The target was a bacterial DUF1573 domain-containing protein: MESLNLIFKEVKYLDKVSNINGINLGELSNGSKHQLVFTVENKGLESLYITGIKAGCSSCTTIRTVLPDRLVVGNSTKVGKILHVGEVFDIVADFVPNFNKGKVVKNITVSYNMLTLVENADKFTDKTIIDTKSKSLILQFNAEIV

The starting design was a 67-residue minibinder: DAAMLRRLLGVTSEAEFQASSRLLAEAFYRQAKRGKVSRAKAEKFIRQIYELAGLDLAEFPYAELDQ

The site combined the target's strand residues Y49 and I82, loop residues E46, H84 and L115–T125, and helical D126 and I129. Three binder helices covered it, gathering around the hydrophobic side chains of target I82, L117 and F124. Every structure and effect on binding described here came from computation, not from experiment.

Each round mutated the template, the best design up to then, and was compared with it. Mutated positions are the binder's, and their contact partners are the target's.

## Round 1

L5Y+L9W+K36R+Q48D was predicted to diminish binding sharply. The model could not place the variant reliably. L5 and L9 had rested against F124 and I82, where aromatic replacements may have been too bulky. Q48's hydrogen bonds to the D122 and F124 backbone were also at stake.

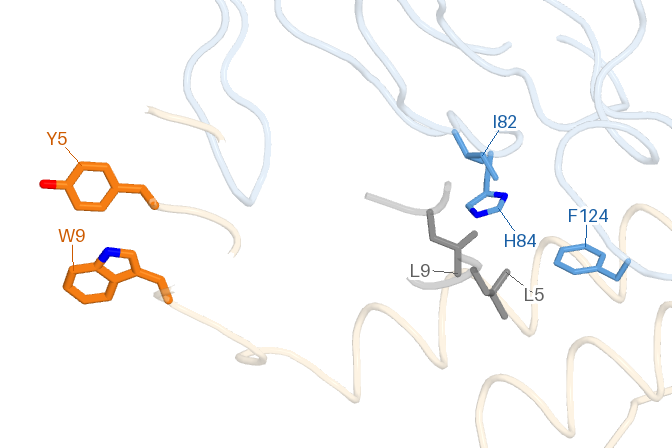
L9W and L5Y, overlaid on the template's pose near target I82, H84 and F124, with old side chains gray, new ones orange and target residues blue. Each close-up shows one of several predicted models, with close polar atoms joined by dashes; the description keeps to bonds found in a majority of the models.

## Round 2

V11Y+L24Q+F28W+K36Q was far less likely to bind, by the model, and its position was uncertain. L24 had touched I82, H84 and F124, while F28 covered L115–L117 and I129. Making one polar and the other larger plausibly spoiled that packing. Neutral Q36 also could not keep K36's salt bridge with E46.

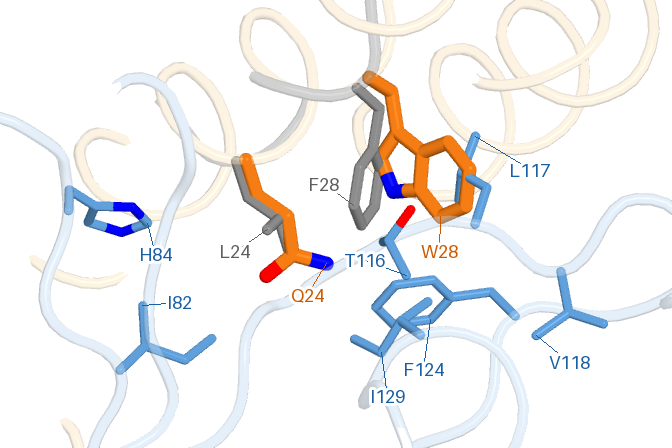
L24Q and F28W, overlaid on the template's pose near target I82, L117 and F124.

## Round 3

K41L was predicted to boost binding. Lysine had hydrogen-bonded to the E119 and A121 backbone. Leucine gave up those bonds, kept touching E119 and added packing against L117, while binder K44 took over bonding to A121. A hydrophobic neighbor apparently suited L117, and this variant became the template.

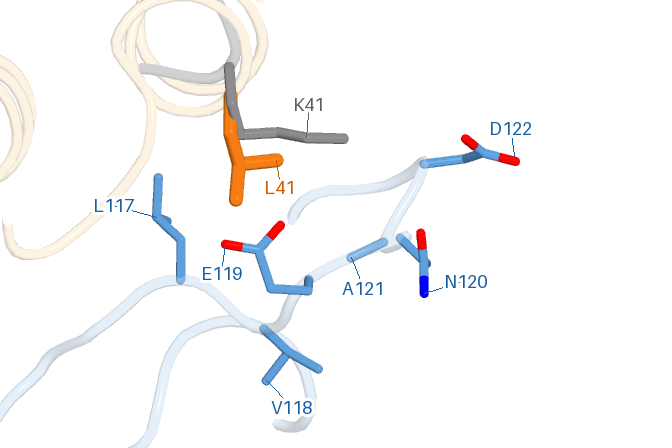
K41L beside target L117, E119 and A121.

## Round 4

With M4R+F45I, computed binding went down. R4 traded methionine's packing on F124 and T125 for a salt bridge with D126. I45 retained L117 and F124 but lost phenylalanine's reach to A121, K123, T128 and I129, and binder K44 lost its bond to A121. Either mutation could have been responsible.

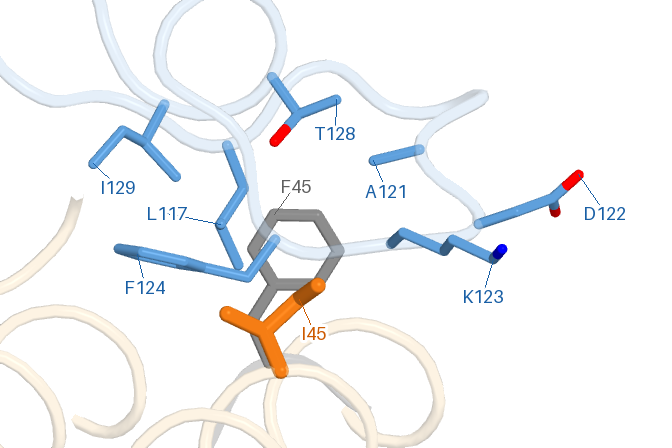
F45I among target L117, F124 and I129.

## Round 5

L8I+R34V+L41R+L52R was predicted to bind much more weakly. I8 lay against D126 and I129, without leucine's Y49 and I82 contacts or its backbone bond to I82. V34 gave up a salt bridge with E46, and R41 put a charge back beside L117. R52 gained contact with F124, but losses at both ends of the site probably outweighed it.

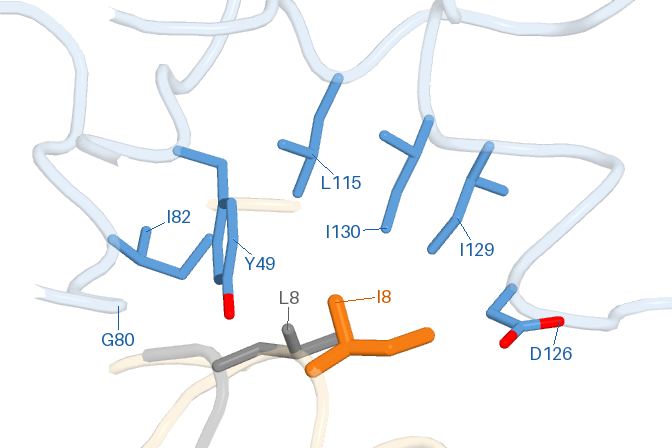
L8I near target Y49, I82, D126 and I129.

## Round 6

M4L+L9Y+V11K+K44I was predicted to be very harmful, and no dependable complex emerged. Isoleucine could not reproduce K44's side-chain bond to A121 or its salt bridge with D122. Tyrosine may also have crowded I82, where L9 had fitted.

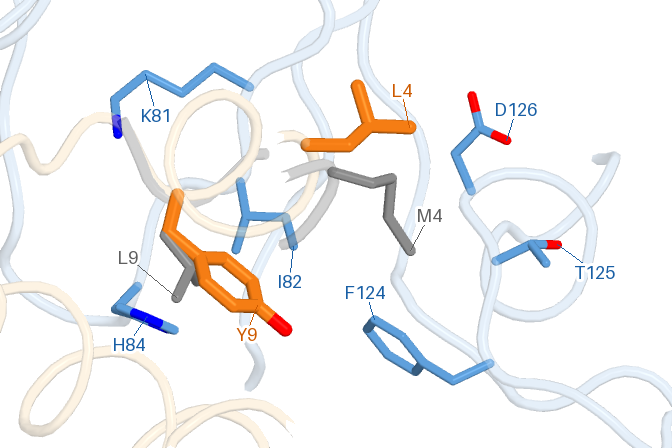
L9Y and M4L, overlaid on the template's pose near target I82, F124 and T125.

## Round 7

Computed binding fell steeply with L23Y+F28L+K36R+L52P, leaving the docking unresolved. F28L reduced a side chain that had spanned L115–L117 and I129, and L23Y enlarged one against H84. Proline may also have distorted the binder's third helix.

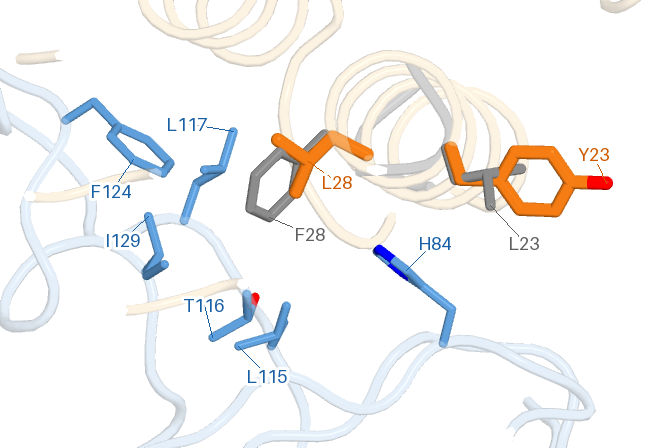
F28L and L23Y, overlaid on the template's pose near target H84, L117 and I129.

## Round 8

L5Y+S20A was much less likely to bind, by the model, which found no convincing arrangement. Alanine lacked the hydroxyl that S20 had offered H84, and tyrosine replaced a leucine packed against F124. Either the missing bond or the added bulk could explain the drop.

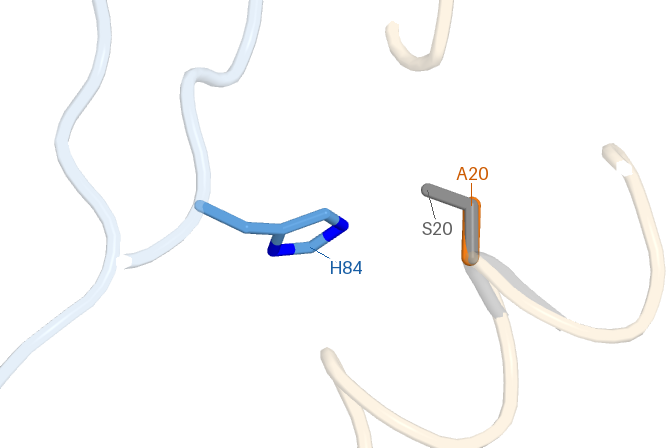
S20A, overlaid on the template's pose beside target H84.

## Round 9

L8V+L9F+L23H+F28W was predicted to diminish binding greatly. No trustworthy geometry was obtained. The mutations reshaped both leucines on I82, the one on H84 and the ring beside L117, so the cause could not be localized.

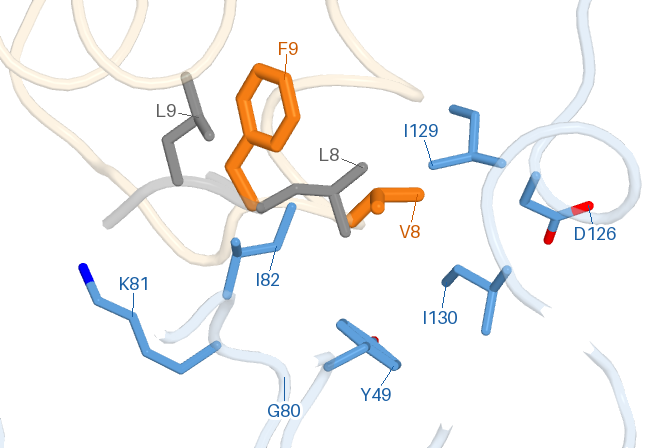
L8V and L9F near target Y49, K81 and I82.

## Round 10

M4I+L8F+L9Q+I49M was predicted to bind far more weakly, again without a settled placement. All four original residues had packed on I82 or F124. Polar glutamine seemed a poor partner for I82, though any of the shape changes could have contributed.

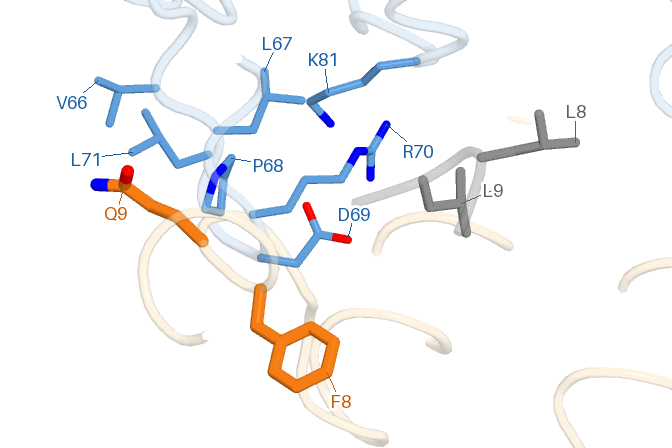
L8F and L9Q, overlaid on the template's pose near target P68, R70 and K81.

## Round 11

L9I+L24R was predicted to be severely harmful, and its contacts could not be established. L24R put a charge where leucine had met I82, H84 and F124, a likely burial penalty. The branching of isoleucine might also have disturbed L9's fit against I82.

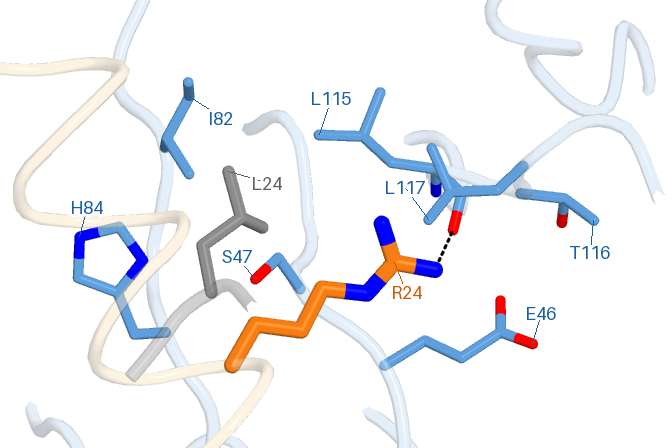
L24R near target I82, H84 and L115.

## Round 12

A27S lowered computed binding. Alanine had only grazed S47, whereas serine hydrogen-bonded to its backbone. Although other bonds appeared too, binder L8 and L9 lost their backbone bonds to I82 and K81. The local gain seemed to come at the expense of the first helix's grip.

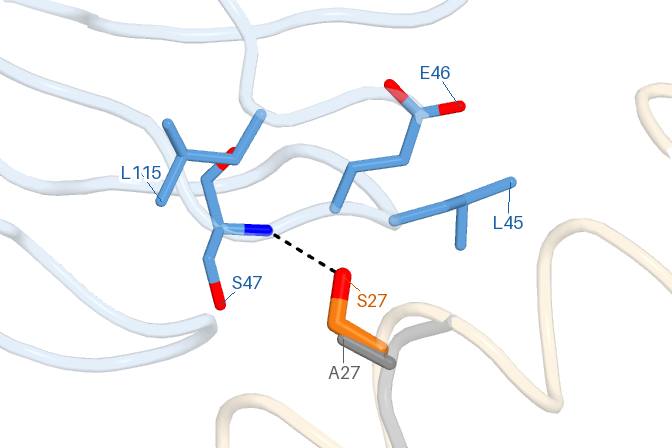
A27S beside target E46 and S47.

## Round 13

R7S+L8Y+V37K+K44L was predicted to bind more weakly. S7 kept the backbone bond to R70 while removing a nearby like charge. Y8 lost Y49 but reached F124 and I129 and bonded to the D126 backbone, and K37 added a bond to the L117 backbone. L44 merely touched D122, so losing lysine's salt bridge and A121 bond may have outweighed those gains.

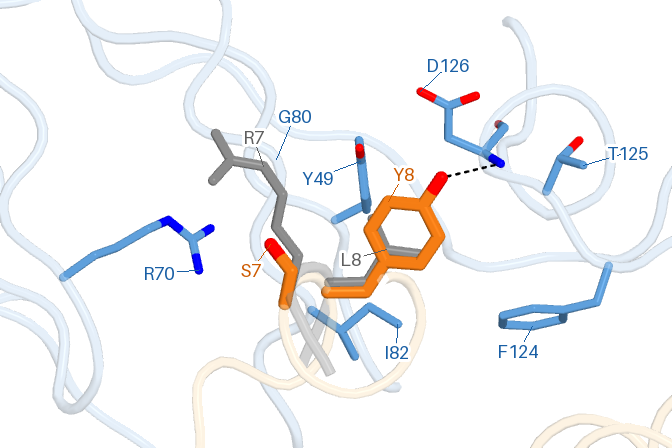
L8Y and R7S near target R70, I82, F124 and D126.

## Round 14

R7Q+S20Q+L41Y+A42Y made binding far less likely, by the model, and yielded no credible pose. Two tyrosines may have overfilled the space by L117, which L41 had packed against and A42 had only brushed. Glutamine was perhaps too long to copy S20's bond to H84.

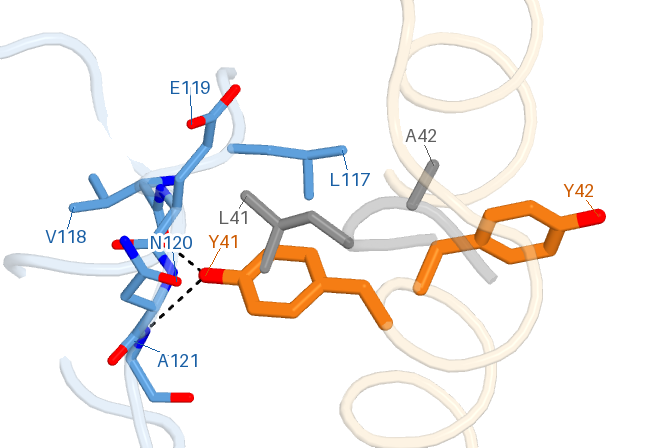
L41Y and A42Y beside target L117 and E119.

## Round 15

M4R alone was predicted to diminish binding. Arginine scarcely met F124 and T125, where methionine had packed, and formed no salt bridge this time. This suggested a preference for a nonpolar side chain, and meant that F45I need not have caused the decline in round 4.

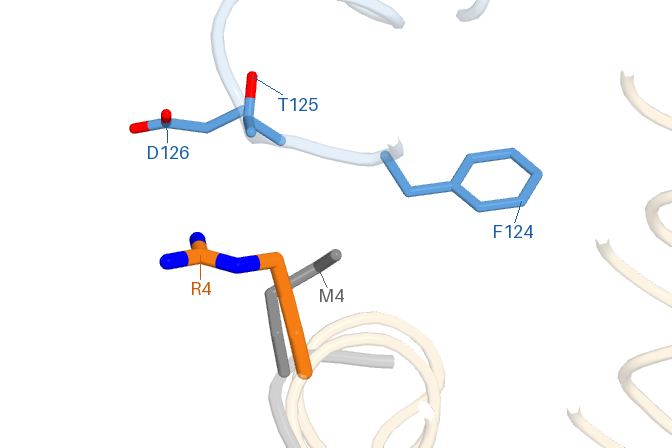
M4R near target F124, T125 and D126.

## Round 16

A19R+A27S+Q31M+E59D was predicted to bind more tightly. R19 formed a salt bridge with E87 where alanine had made no lasting contact. M31 replaced glutamine's hydrogen bonds to E46 and L115 with packing against both, and S27 again bonded to the S47 backbone. Position 59 stayed clear of the target.

Since A27S alone had been unfavorable, the gain probably came from R19, M31 or the combination. All four mutations entered the template.

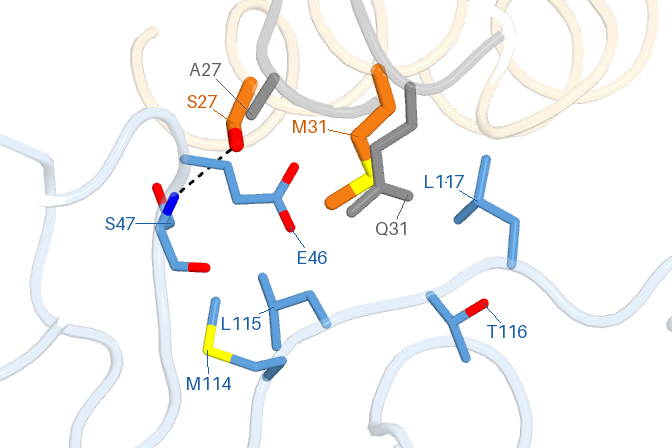
Q31M and A27S near target E46, S47 and L115.

## Round 17

Computed binding went up with L8I+F45V. I8 packed against I82, T125 and D126, giving up leucine's Y49 and F124 contacts and its backbone bond to I82. V45 kept L117 and F124 but no longer reached T128 or I129. Binder L24 and Q48 also lost contacts, so the contact changes did not explain the gain.

Both mutations were kept. L8I had also appeared in round 5's steep decline, a reminder that a group's outcome need not describe each member.

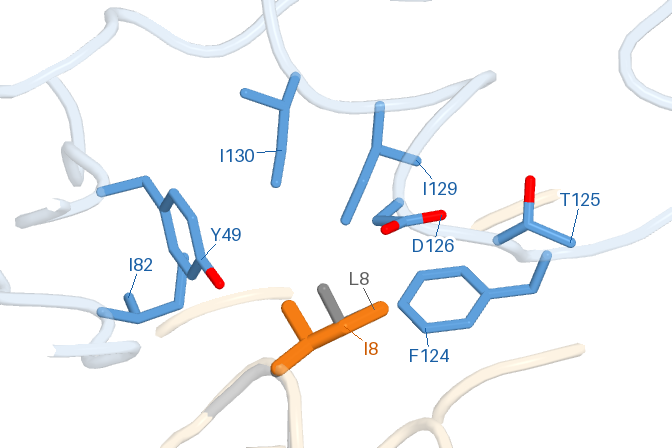
L8I near target I82, T125 and D126.

## Round 18

L9V+G10A+Q48R+L52A was predicted to be strongly harmful. V9 lost leucine's backbone bond to I82 and most of its packing there, and A10 lost glycine's backbone bond to K81. Binder T12 also lost its backbone bond to D69. R48 preserved the bond to D122, while A52 dropped only a marginal F124 contact. The damage therefore probably lay where the first helix turned into a loop.

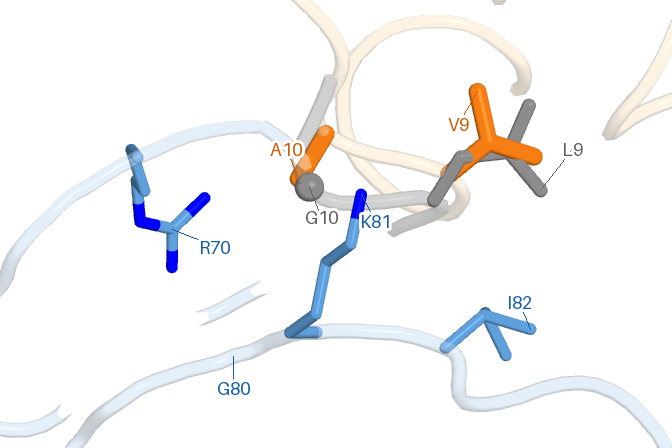
G10A and L9V beside target G80, K81 and I82.

## The resulting design

The best design came from round 17 and carried L8I+A19R+A27S+Q31M+L41L's parent change K41L+F45V+E59D. It was predicted to bind far more tightly than the start, with a confidently modelled interface.

Its sequence was: DAAMLRRILGVTSEAEFQRSSRLLAESFYRMAKRGKVSRALAEKVIRQIYELAGLDLADFPYAELDQ

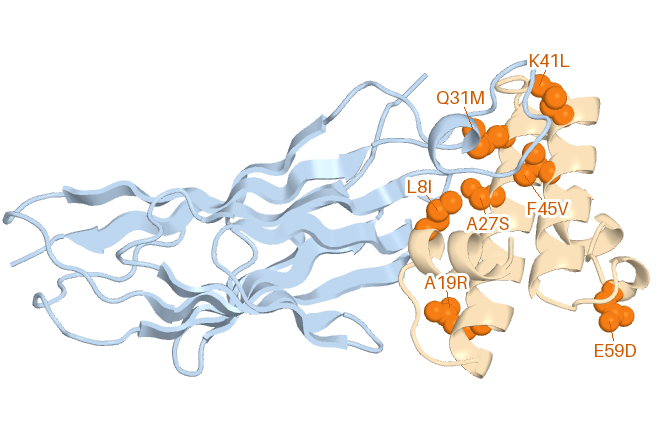
The whole final complex, with the target pale blue, the binder pale orange and side chains that differ from the start as orange spheres.

## What the predictions favored

The predictions favored a hydrophobic center. Binder M4, L5, L24, V45 and I49 surrounded target F124, binder I8 and L9 covered target I82, and binder F28, V37, L41 and V45 met target L117. Single mutations supported leucine over lysine at 41 and methionine over arginine at 4. Position 45 did not need an aromatic ring.

At the rim, the preferred design joined binder L9 and G10 to the target's I82 and K81 backbone, and binder S20 to target H84. Binder R19, R34 and K44 supplied positive charges for target E87, E46 and D122, and binder M31 packed against target E46.

The predictions argued against polar or charged residues at binder position 24, aromatics at 5, and replacing L9, F28, S20 or K44, though these changes were only tested in combinations. They also cautioned against gaining a hydrogen bond at the cost of existing backbone contacts, as A27S did on its own.